User: A loop tryptophan stands out at this site on YtxJ, the bacillithiol system redox-active protein from Bacillaceae.

Target: MELLTTKEAFEQAVKNNASLVLLKHSLTCPISSKAKRQFVKFHENHEVPSYIIHIQENRDLSDYVAEYFGIKHESPQVFLIKNGEVIFDASHWNVTAKKLEKVVQ

Starting minibinder: GEEERNRRRFVRAIRLFLRRARAAGNREAARLFRRLLRRLRREGLSAEFAMAFMSVAAEVQEDDDDEAIAYLEFAYKFSKSLQ

Predicted structure:
Amino acid sequence: MELLTTKEAFEQAVKNNASLVLLKHSLTCPISSKAKRQFVKFHENHEVPSYIIHIQENRDLSDYVAEYFGIKHESPQVFLIKNGEVIFDASHWNVTAKKLEKVVQ
Amino acid sequence: GEEERNRRRFVRAIRLFLRRARAAGNREAARLFRRLLRRLRREGLSAEFAMAFMSVAAEVQEDDDDEAIAYLEFAYKFSKSLQ
Repeated sequence: MELLTTKEAFEQAVKNNASLVLLKHSLTCPISSKAKRQFVKFHENHEVPSYIIHIQENRDLSDYVAEYFGIKHESPQVFLIKNGEVIFDASHWNVTAKKLEKVVQ
Repeated sequence: GEEERNRRRFVRAIRLFLRRARAAGNREAARLFRRLLRRLRREGLSAEFAMAFMSVAAEVQEDDDDEAIAYLEFAYKFSKSLQ
């Protein structure tokens, strides 16, 4: 599980992985804390490359991700990306391990 | 109207989470939800109330409880509508 802090690192993560999950995470709210626990739970039970963006520290990157995929920014927000395309995204209280598990295959 | 509908929806949400806390044997969470219900009845709705509700609920929400998640999304949207 890796932190992304630059546009280049994000682009390499998408390019180099046929499948990956990405969490946009805020350190300052209970919704985001719950979402991170769910993301970690998913990661521990699946062999999918997993990445985190800390929104407050990397606002330019967080905005870039929204522009890159054409998906409105939310916080927290998770993406499942396959072959460079977002095939699933969820935000707020809908960021759960079970929702990710339903679509990971 | 709308304020009264929102108040009733928060009452239903709190009662759901209280039921979940009791079923799980979580006496501290049950106490907190009862306190929130009394606060709602005494003081009414506010953004601060919605945030307090979500903070307590986050500690007990199950990831496969879609009804609970729907109430949490409602609370979130309500809190944002007041900002």

How do they meet?

Expert: Structures and outcomes here are computed, not measured: each change's effect is inferred from a predicted interface. Residues are the binder's unless marked as the target's. M54 and A58 in helix 3, with I69, L72 and E73 in helix 4, surround target W93. Y76 rests against target I31 and H92, while the connecting loop reaches target lysines.

User: Should M54G, D64I, L72F and E73V together be avoided?

Expert: Yes, predicted binding drops. M54, L72 and E73 normally contact target W93, and D64 pairs with target K98. The mutant has no reliable placement, and no single change can be blamed.

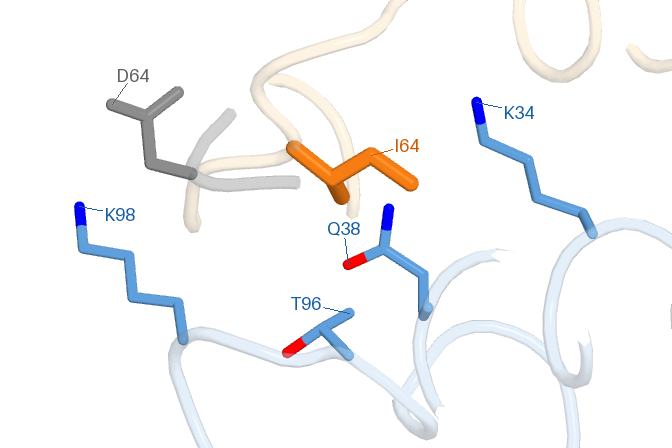
D64I with target K34, Q38, T96 and K98, showing the old side chain in gray, the new in orange and the target in blue. Here and below, any dashes link polar atoms that lie close in one sampled model; the description keeps to bonds found in a majority of the models.

User: Is predicted binding lost with L72G?

Expert: No, a large gain is predicted. Glycine gives up leucine's packing against target W93 but keeps the backbone hydrogen bond. A57 now meets that tryptophan, and A58 and E62 reach target K34, though D66 loses its salt bridge to target K99. Removing bulk probably lets the helices settle closer. This mutant becomes the incumbent, the design further changes build on.

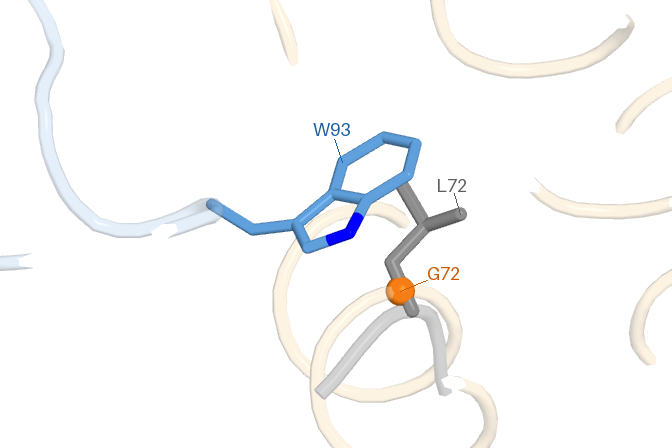
L72G with target W93.

User: Quick check on M54Y, E62D, D63E and I69T: gain, loss, or wash?

Expert: A large predicted loss, with no dependable pose. In the incumbent, M54 and I69 flank target W93, while E62 and D63 pair with target R37 and K41. Both acids keep their charge, so reach or packing may be responsible.

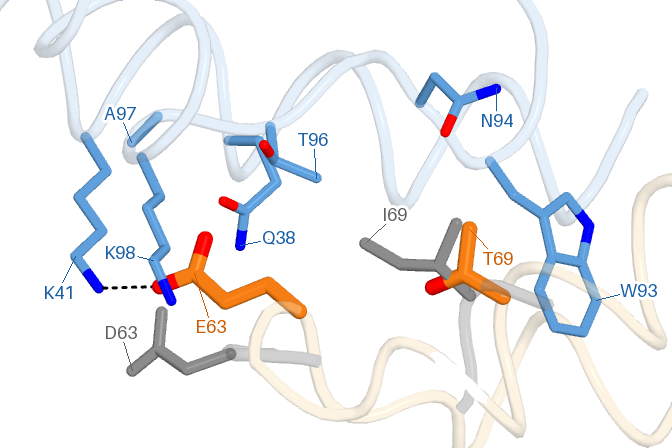
D63E and I69T with target residues including K41 and W93.

User: Should R39Q, L45P, A58G and Q61V be avoided?

Expert: As a set, yes: modelled binding falls sharply. Glycine loses A58's packing against target P30, K34 and W93. Valine trades Q61's backbone hydrogen bond to target K34 for packing. Positions 39 and 45 make no lasting target contact, but could affect the fold.

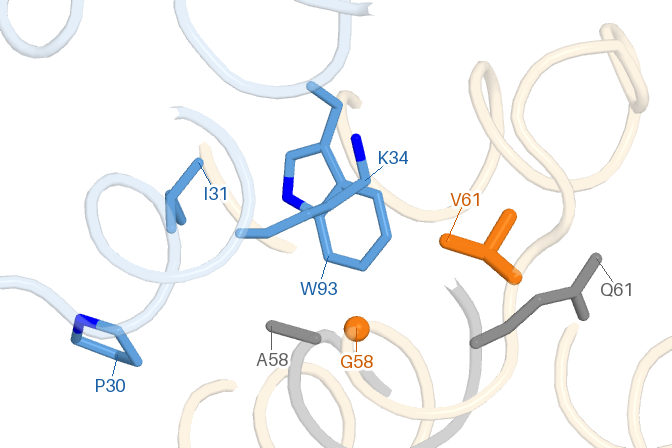
A58G and Q61V with target P30, I31, K34 and W93.

User: Is predicted binding lost with M51A?

Expert: Yes, it is expected to decline. Neither side chain at this helix 3 position steadily touches the target. A58 and E62 lose contacts with target K34, suggesting an indirect effect.

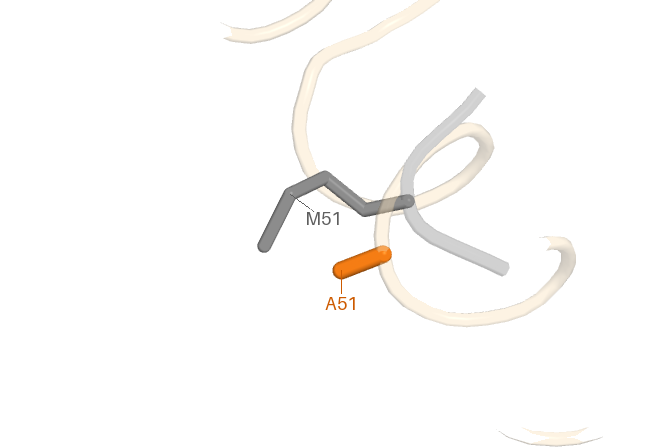
M51A, with no target residue near enough to draw.

User: A30V: gain, loss, or wash?

Expert: A large predicted loss. Position 30, in helix 2, has no stable target contact before or after. Contacts around target K34 rearrange, but don't explain so steep a drop.

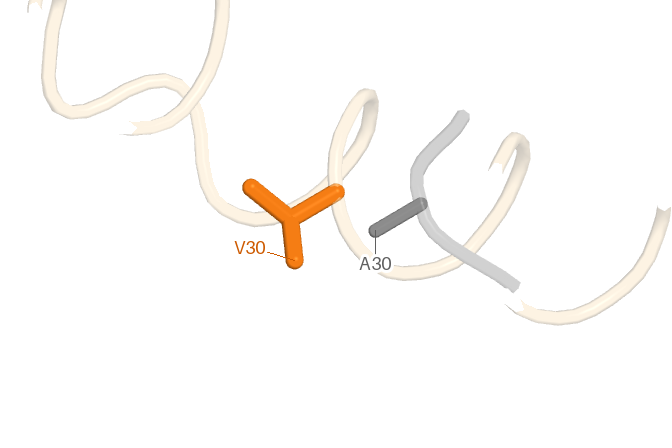
A30V, with no target residue near enough to draw.

User: Should M54Q, Y76W, K77R and S79W be avoided?

Expert: No, together they boost predicted binding, and all four enter the incumbent. Q54 still lies against target W93, adds a hydrogen bond to it and reaches target I31, so an amide plausibly suits this spot. W76 stays against target H92, without tyrosine's hydrogen bond or its contact with target I31. R77 and W79 make no lasting target contact. No change earns the credit alone.

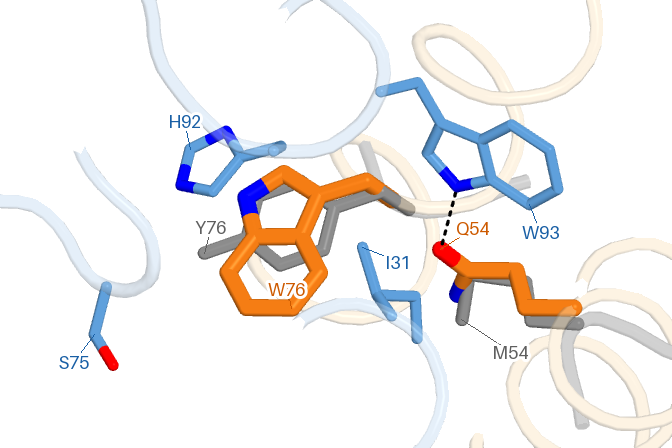
Y76W and M54Q with target I31, S75, H92 and W93.

User: Is predicted binding lost with A58G alone?

Expert: Yes, the prediction worsens. The backbone hydrogen bond to target R37 survives, but packing against target K34 and W93 goes. Alanine's methyl apparently fills useful space, and may also steady helix 3.

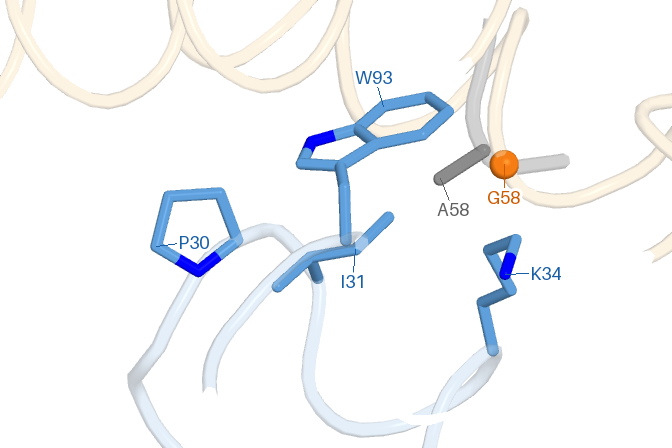
A58G with target P30, I31, K34 and W93.

User: Sanity check on E73Y: gain, loss, or wash?

Expert: A heavy predicted loss. E73 hydrogen-bonds to the backbone of target W93 and nestles against target W93 and N94. Tyrosine only grazes them, probably unable to stand in for the carboxylate.

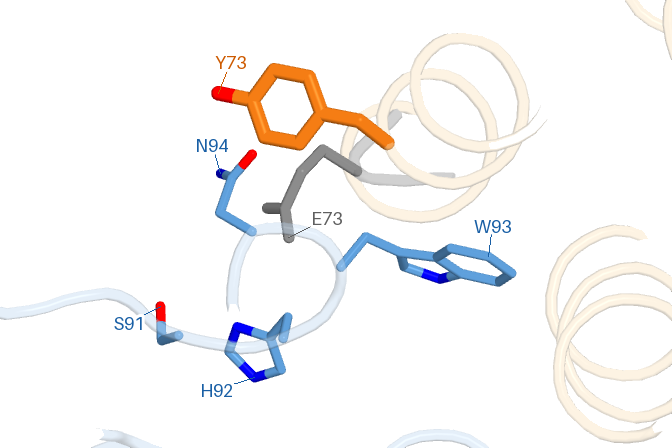
E73Y with target S91, H92, W93 and N94.

User: Should L16F, F33L, A68G and W76Y be avoided?

Expert: Together, yes: computed binding drops. Y76 regains a hydrogen bond to target H92, and G68 brushes target W93, but the binder loop loses backbone bonds to target K34 and Q38. Positions 16 and 33, in helices 1 and 2, lack steady target contacts. The cause is unresolved.

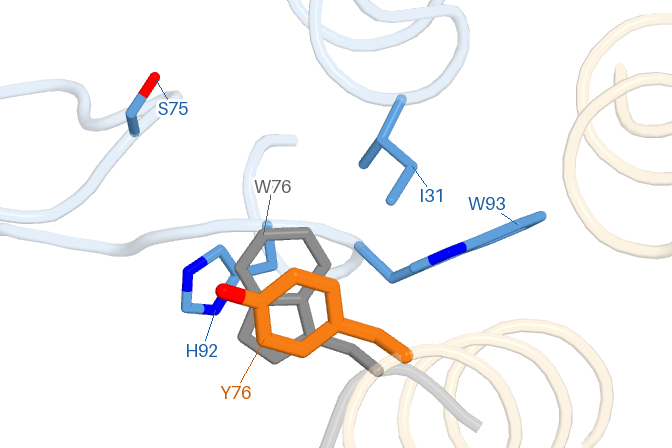
W76Y with target I31, S75, H92 and W93.

User: Is predicted binding lost with G72Y?

Expert: Yes, a steep decline is predicted. Tyrosine leans on target W93 but loses glycine's backbone hydrogen bond. Q54, S55 and A58 also let go of target I31, P30 and K34, respectively, as though the ring props helix 3 away.

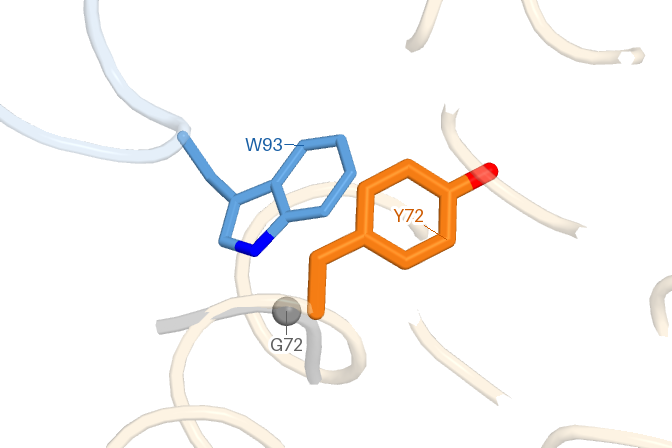
G72Y with target W93.

User: Q54W, E62Y, D63Q and W76S: gain, loss, or wash?

Expert: A large predicted loss, leaving the pose uncertain. The mutant removes the amide bonded to target W93, the acids paired with target R37 and K41, and the ring against target H92. Any of these could matter.

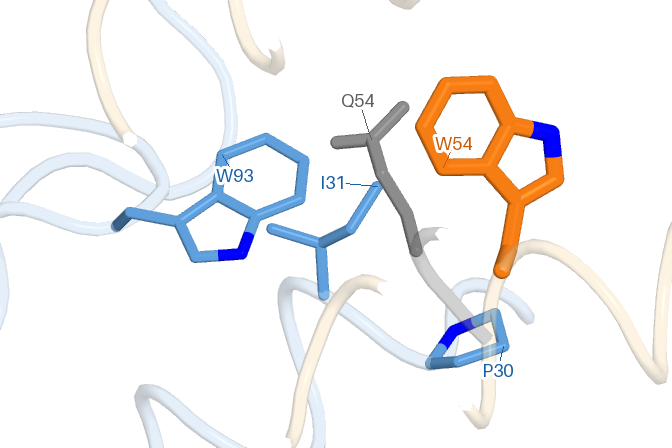
Q54W with target P30, I31 and W93.

User: Should E62L, G72Y, E73I and W76Q be avoided?

Expert: Yes, predicted binding plunges, and the binder shifts. Y72 meets target C29, I31 and W93, while L62 swaps a salt bridge with target R37 for contact with target W93. I73 disengages, Q76 leaves target H92, and Q54 releases target W93. The new contacts apparently cannot replace the old.

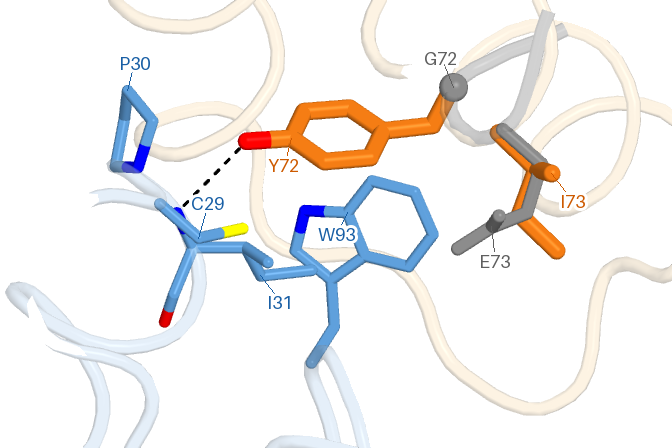
G72Y and E73I with target C29, P30, I31 and W93, the old binder overlaid on the new pose.

User: Is predicted binding lost with Q54F, E59D, G72I and E73N?

Expert: Yes, it is expected to fall greatly, and no trustworthy pose emerges. In the incumbent, Q54, G72 and E73 all hydrogen-bond to target W93, whereas E59 only skims target R37. Crowding around the tryptophan is a plausible cause.

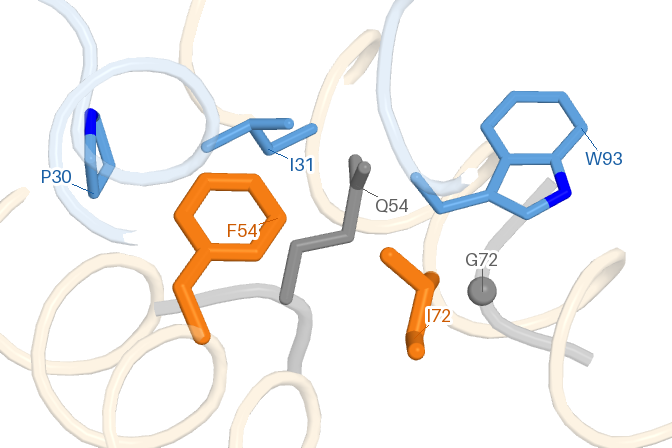
Q54F and G72I with target P30, I31 and W93.

User: Q54E: gain, loss, or wash?

Expert: A predicted loss. Glutamate keeps the hydrogen bond and packing with target W93 but drops target I31, while I69 and E73 lose target N94. The shapes are similar, so charge may be unwelcome beside this hydrophobic patch.

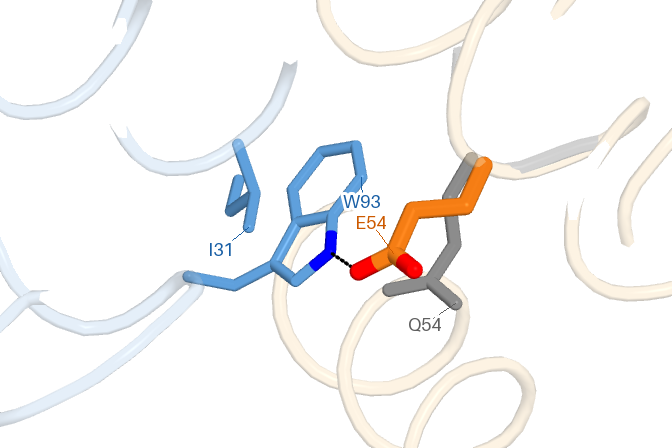
Q54E with target I31 and W93.

User: Should Q61M be avoided?

Expert: Yes, modelled binding drops. Methionine touches target K34 and W93, but the backbone hydrogen bond to that lysine disappears, as does D64's salt bridge to it. Greasy contact seems a poor exchange for polar bonds in this loop.

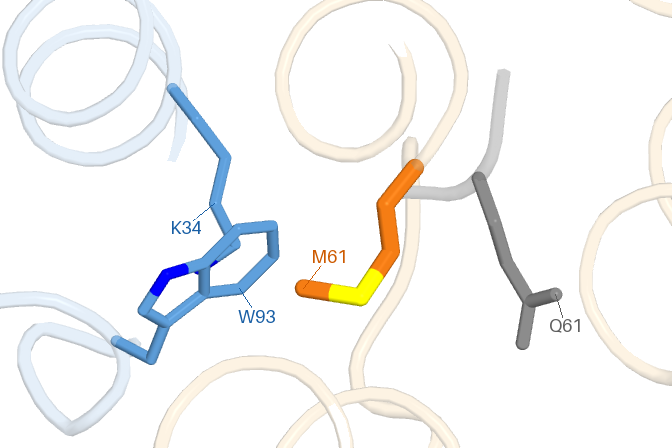
Q61M with target K34 and W93.

User: Is predicted binding lost with Q54V, S55N, A57G and Q61L?

Expert: Yes, a large decline is predicted. V54 keeps target I31 but loses target W93, which G57 now scarcely reaches. N55 still meets target P30, while L61 gives up the bond to target K34. A looser hold on the tryptophan may contribute.

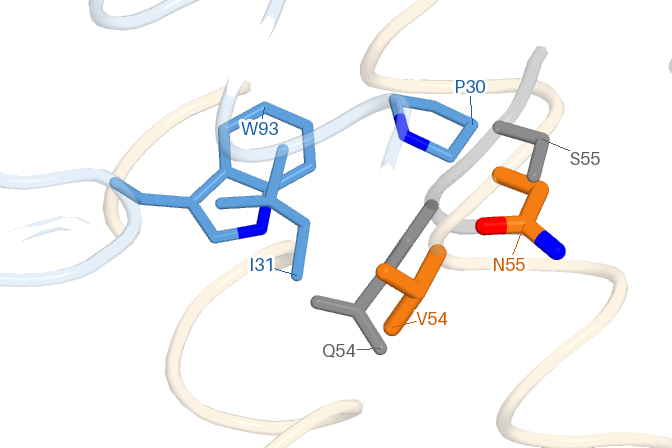
Q54V and S55N with target P30, I31 and W93.

User: Which design comes out best?

Expert: The incumbent carrying L72G, M54Q, Y76W, K77R and S79W. It is predicted to bind far better than the start, with a confidently modelled interface.

Final sequence: GEEERNRRRFVRAIRLFLRRARAAGNREAARLFRRLLRRLRREGLSAEFAMAFQSVAAEVQEDDDDEAIAYGEFAWRFWKSLQ

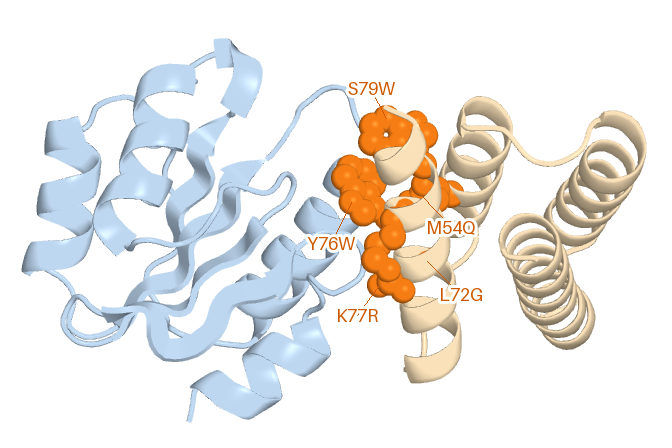
The final complex, with the target pale blue, the binder pale orange and side chains that differ from the start as orange spheres.

User: What does this target want from a binder?

Expert: The predictions favor a close fit around target W93: glycine at 72 for room, alanine at 58 for packing, neutral glutamine at 54, and glutamate at 73 to bond with the target backbone. A57 and I69 complete the pocket, flanked by S55 against target P30 and an aromatic ring at 76 against target H92, though no mutant isolates these four.

They also favor a polar, acidic loop, with Q61 and D64 engaging target K34, E62 pairing with target R37, and D63 with target K41. They disfavor bulk at 72, glycine at 58, negative charge at 54, tyrosine at 73 and hydrophobic side chains at 61. Even without steady target contacts, A30 and M51 appear worth keeping.